Biochemist: The target is a metazoan F5/8 type C domain-containing protein, with this sequence: MFDVALASGGAQIALSTSSDDSHPPEHMIDGTDETFWTTTGLYPQEVIVRFQALMSINSVELSSYDVQNIALETSESDSIDSFEPLAEKEVERTDHQLQTVEVSVGERRAQCLRIIINSGYDHFVAVHRLKVNGKALHG

The starting minibinder is: GLSNLPNVEVFLFEGEKYAAVAKDGEIFNYKEGELIEIIPLVDDIAIFPPSKKVDLLIRVDEEGNVNVTLA

Folding the sequences together gives this model.
């Protein structure tokens, strides 16, 4: 098991519906909690991460500020046109501390992960880290 | 940057930075700072296909804010 969402391991941001020059969505997949993606538009906002290959994923962990409602979807295709629901979470407001959102999924086959931020506790959110525990599927 | 303006939304597709600018009933789409397309708004929506397999909905609300969603 390893973090399949790391850019150093070949993960890429396939789509982000907003981006700030100083806080682009790649900051979620660079392996550090120090950098972040900041949303810049109204909700909903989404980002799609494409893994290097088809993976079996066990859990998704998100470190963020001000996320309220988040939905996760997956696709077994490297196309961003056919997603299946994975989870939806209401995240508790924190008092100036990073939120940790964890979704255990057993095993889910995925080439792409879609993260949809439906609402937040402020005009925008900051997402510091995406961590996806999984393994490559043969083939 | 441009993302602070209500009539502008900056988005990313396949590693490239785009900006959608709402002006006079149209969306001006920029790719890496270069104007690539002008799309008329129909019912406050423009459809932008950055590739053959992907359509993005660019919506302008009553306050003039631009939002991008996957179709």
């Amino acid at each position: 098991m390893f973090d399949v969402a790391l850019a150093s391991g070949g993960a890429q941001i396939a789509l982000s519906t907003s981006s700030d020059d100083s806080h682009p969505p790649e900051h979620m997949i660079d392996g550090t909690d120090e950098t972040f993606w900041t949303t810049t538009g109204l909700y909903p906002q989404e980002v799609i991460v494409r893994f290097q290959a088809l993976m079996s994923i066990n859990s998704v962990e998100l470190s963020s500020y001000d996320v309220q409602n988040i939905a996760l979807e997956t696709s077994e295709s490297d196309s961003i046109d056919s997603f299946e629901p994975l989870a939806e979470k209401e995240v508790e407001r924190t008092d100036h501390q990073l939120q940790t959102v964890e979704v255990s999924v057993g095993e889910r086959r995925a080439q792409c992960l879609r993260i949809i931020i439906n609402s937040g506790y402020d005009h925008f959110v900051a997402v510091h880290r995406l961590k996806v525990n999984g393994k490559a599927l043969h083939g | 940057g441009l993302s602070n303006l209500p009539n502008v939304e900056v988005f990313l597709f396949e590693g490239e930075k785009y900006a959608a600018v709402a002006k006079d009933g149209e969306i001006f789409n920029y790719k890496e700072g270069e104007l690539i397309e002008i799309i008329p708004l129909v019912d406050d929506i423009a459809i932008f296909p950055p590739s053959k397999k992907v359509d993005l909905l660019i919506r302008v609300d009553e306050e003039g804010n631009v939002n991008v969603t996957l179709a």

Structural biologist: All the structures and binding outcomes here are computed, not measured.

Biochemist: Would Lys in place of Leu12 and Ile in place of Val68, that is, Leu12Lys with Val68Ile, likely compromise the binder's hold?

Structural biologist: Unlikely; the predicted hold tightens greatly, making this the reference. On the binder's first strand, Lys12 keeps leucine's backbone hydrogen bond to target Ser16 and packing on Pro25, while adding contact with Ser19 and a salt bridge to Glu26. Ile68, like valine, rests on target Thr17. The charge pairing plausibly helps, but the substitutions aren't tested separately.

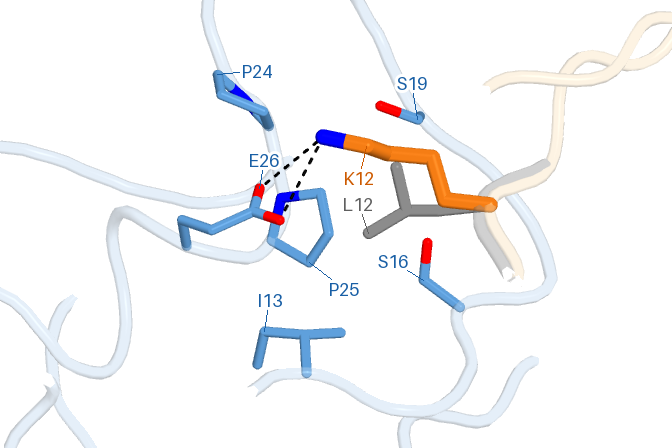
Leu12Lys near target Ser16, Ser19, Pro25 and Glu26, with the old side chain gray, the new orange and target residues blue. Dashes in these pictures mark polar contacts in a single prediction; the discussion ignores those that don't recur across predictions.

Biochemist: What is the expected affinity change for Glu9Asp?

Structural biologist: An increase, so Asp9 is carried forward. Glu9, on the first strand, packs against target Ser18 and Thr40 and hydrogen-bonds to Thr40 and the Gly41 backbone. The shorter aspartate only grazes that region, though binder Ser3 gains contact with Thr40. These contacts don't readily explain the gain.

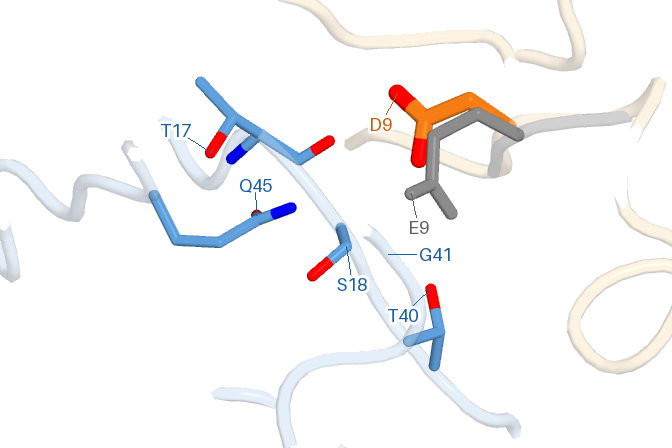
Glu9Asp beside target Thr17, Ser18, Thr40 and Gly41.

Biochemist: Does Val10Pro make the binder stickier?

Structural biologist: No, it's predicted to be far less sticky, with no reliable pose. Val10 packs on target Ser19 and pairs with its backbone. Proline lacks an amide hydrogen and fits strands poorly, so it probably disrupts that pairing.

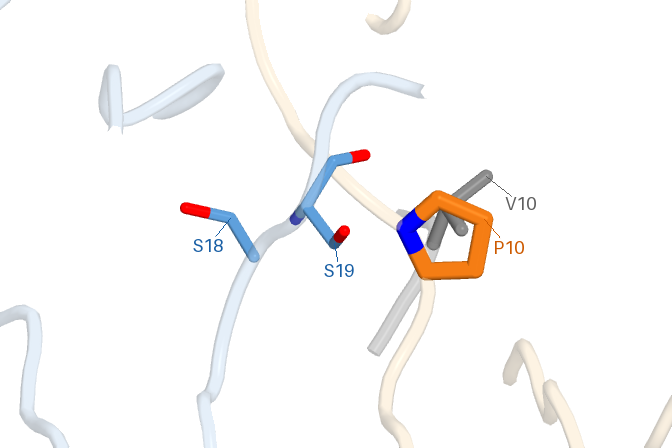
Val10Pro overlaid on the reference pose, near target Ser18 and Ser19.

Biochemist: Following Ser3Asn, Phe11Trp and Leu70Arg, how does the binder compare with the reference?

Structural biologist: It's modelled to bind much worse, and can't be placed with confidence. In the reference, the binder's loop residue Ser3 hydrogen-bonds to target Asp20, Phe11 lies on Thr17, and Leu70, on the last strand, packs against Leu15, Phe83 and Arg114. Tryptophan may be too bulky, and arginine would bring charge to a largely nonpolar patch beside another arginine. This step can't apportion the blame.

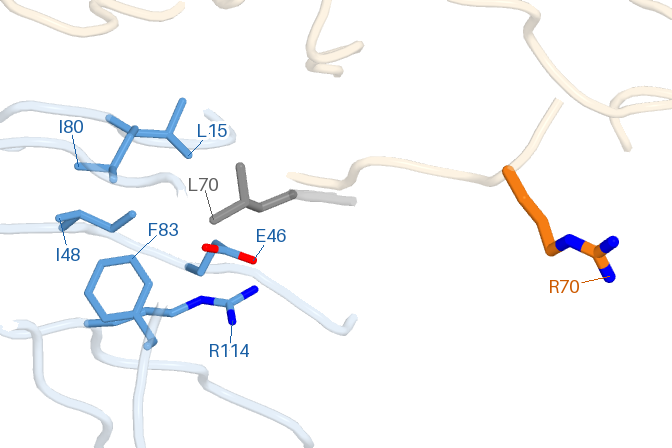
Leu70Arg overlaid on the reference pose, among target Leu15, Phe83 and Arg114.

Biochemist: How does Ser3Asn with Val10Pro change affinity?

Structural biologist: It probably lowers it sharply, and no dependable pose emerges. Ser3's contacts with target Asp20 and Thr40 are at stake, but the proline alone already produces this result.

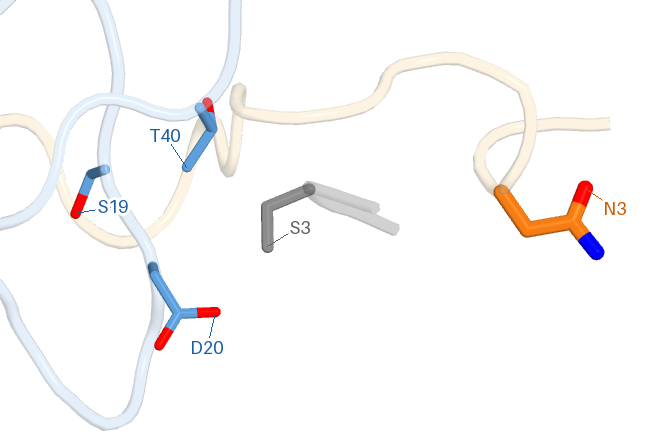
Ser3Asn overlaid on the reference pose, near target Ser19, Asp20 and Thr40.

Biochemist: Would Leu2Arg with Val10Pro likely weaken the hold?

Structural biologist: Yes, severely, with the predicted placement again uncertain. Binder Leu2 sits in a loop without lasting target contact, and arginine there doesn't offset the likely damage to pairing with target Ser19.

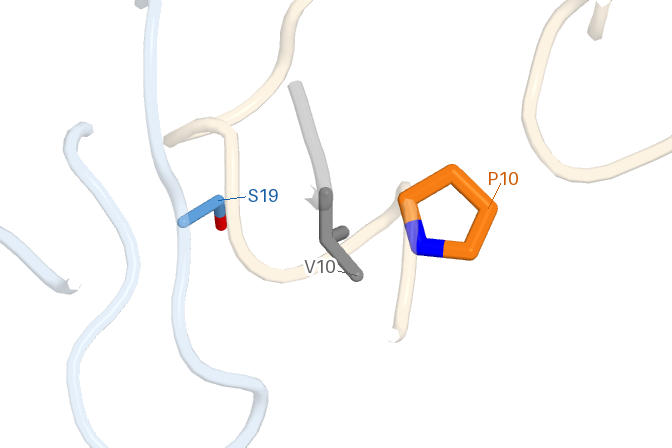
Val10Pro overlaid on the reference pose, beside target Ser19.

Biochemist: What affinity change is expected for Leu70His?

Structural biologist: A large decrease. His70 still touches target Leu15 and makes hydrogen bonds involving Ile80 and Arg114, but loses leucine's packing on Phe83 and Arg114. Polar bonds seem a poor substitute for a nonpolar fit here.

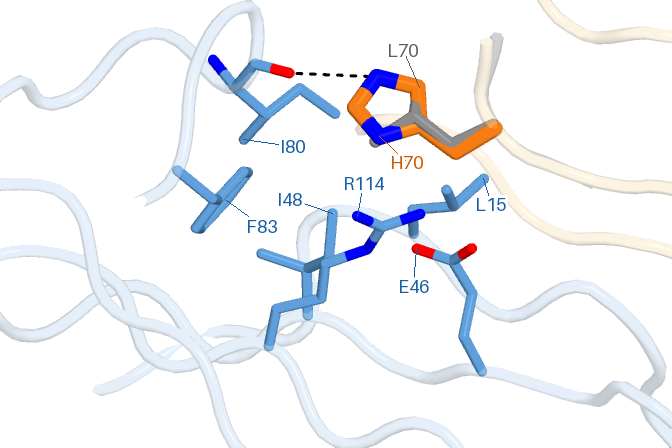
Leu70His among target Leu15, Ile80, Phe83 and Arg114.

Biochemist: Does Ser3Asn alone make the binder stickier?

Structural biologist: No, about equally sticky in the prediction, so Ser3 stays. Asn3 gives up serine's contacts with target Asp20 and Thr40, suggesting they're dispensable. That also points to Phe11Trp, Leu70Arg or both as the trouble in the earlier triple substitution.

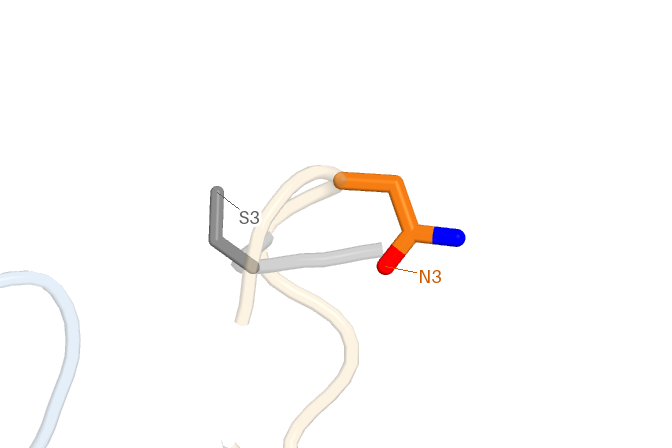
Ser3Asn with the old binder overlaid on the new pose, and no target residue close enough to draw.

Biochemist: After Asp9Asn, Leu56Tyr and Ile68Asn, how does binding compare with the reference?

Structural biologist: It's predicted to be far worse, with no trustworthy arrangement. Binder Asp9 hardly reaches the target, whereas the strand residues Leu56 and Ile68 pack on target Leu15 and Thr17, respectively. A larger ring at one and a polar amide at the other could spoil that packing, though none is isolated.

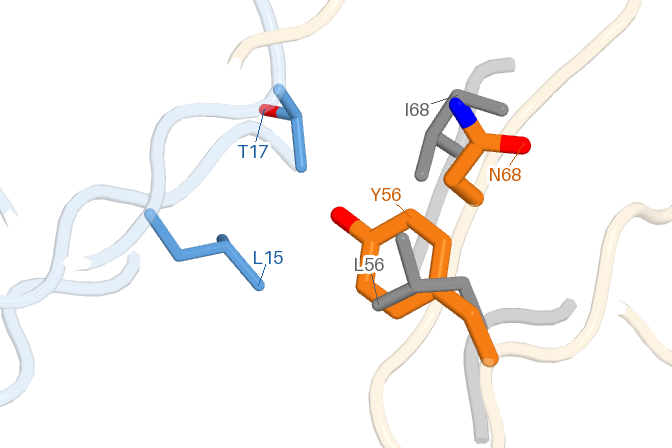
Leu56Tyr and Ile68Asn beside target Leu15 and Thr17.

Biochemist: How does Asp61Leu change affinity?

Structural biologist: It probably lowers it greatly, leaving the pose unresolved. Asp61, on the binder's sixth strand, merely brushes target Leu42, so interface contacts don't explain this. Aspartate might support the binder's own local shape.

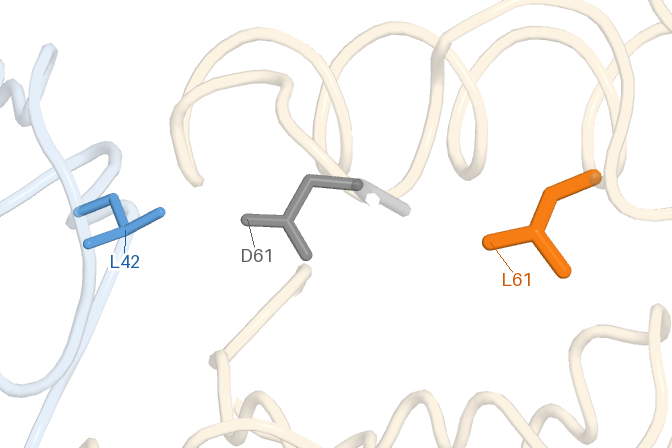
Asp61Leu overlaid on the reference pose, near target Leu42.

Biochemist: Would Asp9Gln, Val66Leu and Ala71Leu likely compromise the hold?

Structural biologist: Unlikely; the modelled hold tightens, and all three enter the reference. Gln9 reaches farther than aspartate, hydrogen-bonding to target Ser18 and Thr40 and to the backbones of Thr17 and Thr40. Binder position 66, previously without steady contact, now pairs its backbone with target Leu42, on which binder Asp61 and Asn67 also pack. Terminal Leu71, like alanine, makes no stable contact. This step alone can't divide the credit.

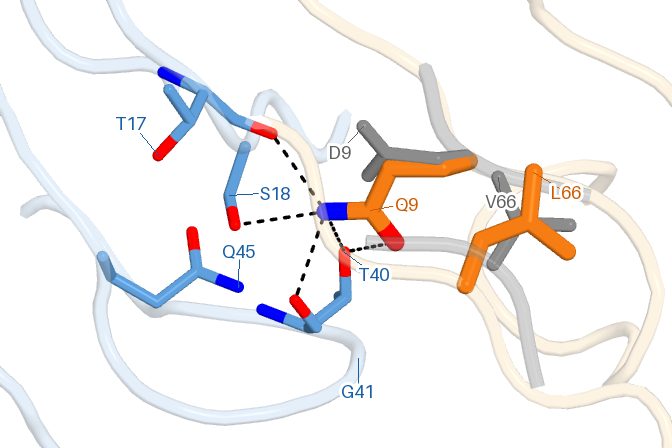
Asp9Gln and Val66Leu with target Thr17, Ser18, Thr40 and Gly41.

Biochemist: What is the expected affinity change on reverting with Gln9Asp?

Structural biologist: A decrease, so Gln9 stays. Aspartate loses glutamine's hydrogen bonds, and binder Leu66 loses its pairing with target Leu42. This isolates a benefit from glutamine in this background. Since the equally long glutamate ranks below aspartate earlier, the neutral amide probably matters as well as reach.

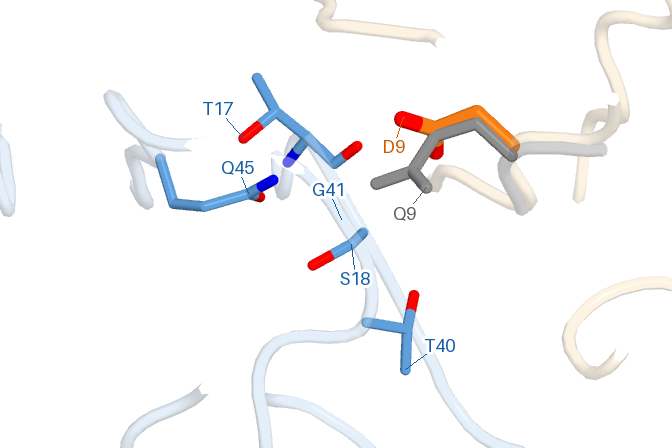
Gln9Asp beside target Thr17, Ser18 and Thr40.

Biochemist: Do Phe11Gln, Asn65Trp and Asn67Val make the binder stickier?

Structural biologist: No, the prediction is far less sticky, without a credible pose. In the reference, Phe11 covers target Thr17, both last-strand asparagines pack on Leu42, and Asn67 hydrogen-bonds to the Leu42 and Pro44 backbones. Losing the aromatic ring, crowding Leu42 or removing Asn67's amide could each contribute.

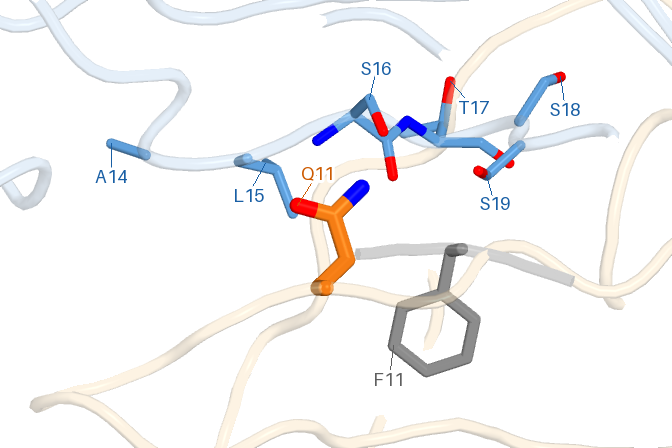
Phe11Gln overlaid on the reference pose, along target Ala14 through Ser19.

Biochemist: Following Gln9Met, Thr69Phe and Leu70Asn, how does the binder compare?

Structural biologist: It's computed to bind much worse than the reference and finds no convincing placement. Methionine can't reproduce Gln9's hydrogen bonding, phenylalanine adds bulk where Thr69 skims target Pro44 and Glu46, and asparagine puts a polar group where Leu70 meets target Leu15 and Phe83. Their effects can't be separated.

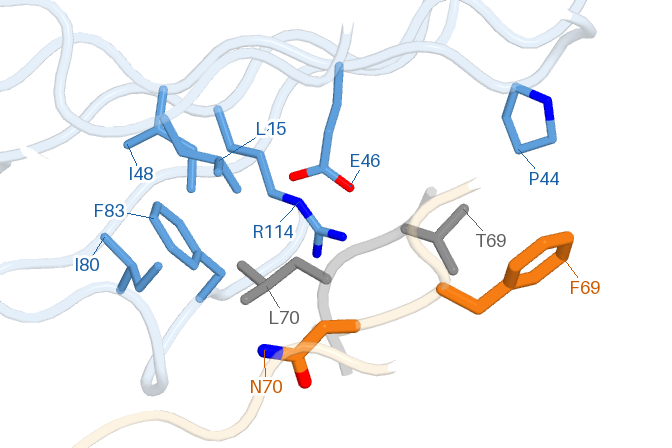
Leu70Asn and Thr69Phe near target Leu15, Pro44, Glu46 and Phe83.

Biochemist: How do Lys12Asn and Asp61Lys change affinity?

Structural biologist: They probably lower it substantially. Asn12 keeps the backbone bond to target Ser16 but loses the Glu26 salt bridge and the packing on Ser19 and Pro25. Lys61 still touches target Leu42, yet binder Leu66's pairing and Asn67's packing there disappear. Either substitution could be responsible.

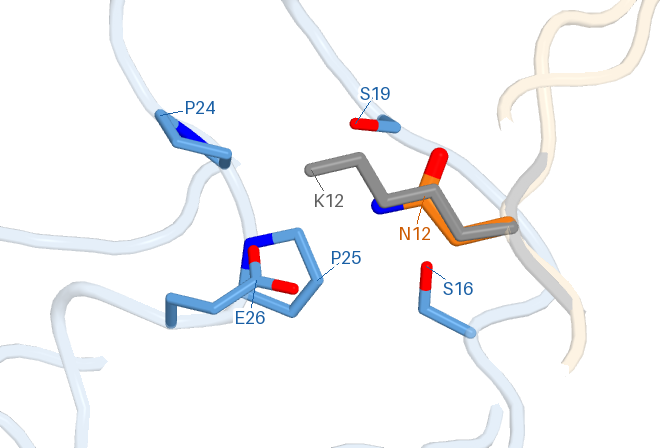
Lys12Asn near target Ser16, Ser19, Pro25 and Glu26.

Biochemist: Would Leu70Phe likely loosen the hold?

Structural biologist: Yes, it's predicted to weaken, so Leu70 stays. The ring keeps leucine's packing partners and also reaches target Ile48 and Ile80, but the binder's backbone hydrogen bond to Glu46 is lost. Extra bulk may shift the strand, so more contact needn't mean a better fit.

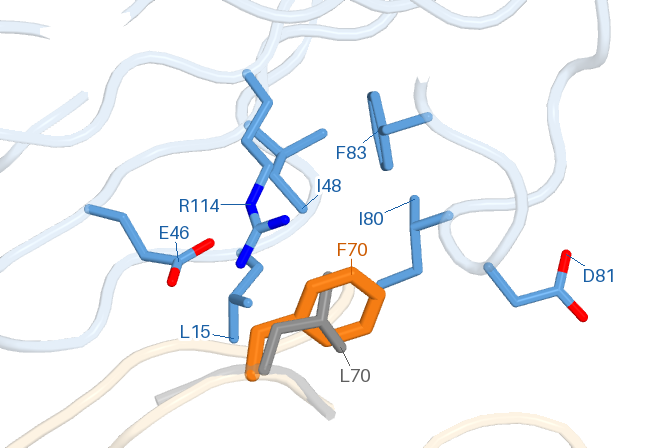
Leu70Phe among target Leu15, Glu46, Ile48, Ile80, Phe83 and Arg114.

Biochemist: Which design comes out best, and what does this target want?

Structural biologist: The best carries Glu9Gln, Leu12Lys, Val66Leu, Val68Ile and Ala71Leu, with a confidently modelled interface and far better predicted binding than the start. Its sequence is: GLSNLPNVQVFKFEGEKYAAVAKDGEIFNYKEGELIEIIPLVDDIAIFPPSKKVDLLIRVDEEGNLNITLL

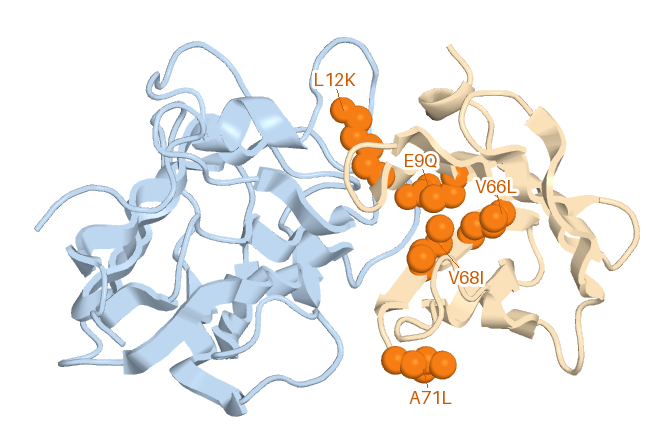
The final complex, with the target pale blue, the binder pale orange and substituted side chains as orange spheres.

Structural biologist: The predictions favor a first strand that pairs its backbone with target Ala14, Ser16 and Ser19, through binder residues 14, 12 and 10. They favor glutamine at binder position 9 for the polar groups around target Ser18 and Thr40, and probably lysine at 12 for target Glu26. Binder Glu14 and Lys17 also form salt bridges with target Arg50 and Asp21, though neither is varied.

Nonpolar side chains at binder positions 11, 56 and 68 cover target Thr17 and Leu15, while Asn65, Leu66 and Asn67 engage target Leu42; that evidence comes from contacts and combined substitutions. At binder position 70, leucine suits the target's Leu15 and Phe83 patch better than histidine or phenylalanine. Binder position 3 tolerates asparagine. The predictions argue against proline at 10, leucine in place of Asp61, and polar or oversized side chains at 70.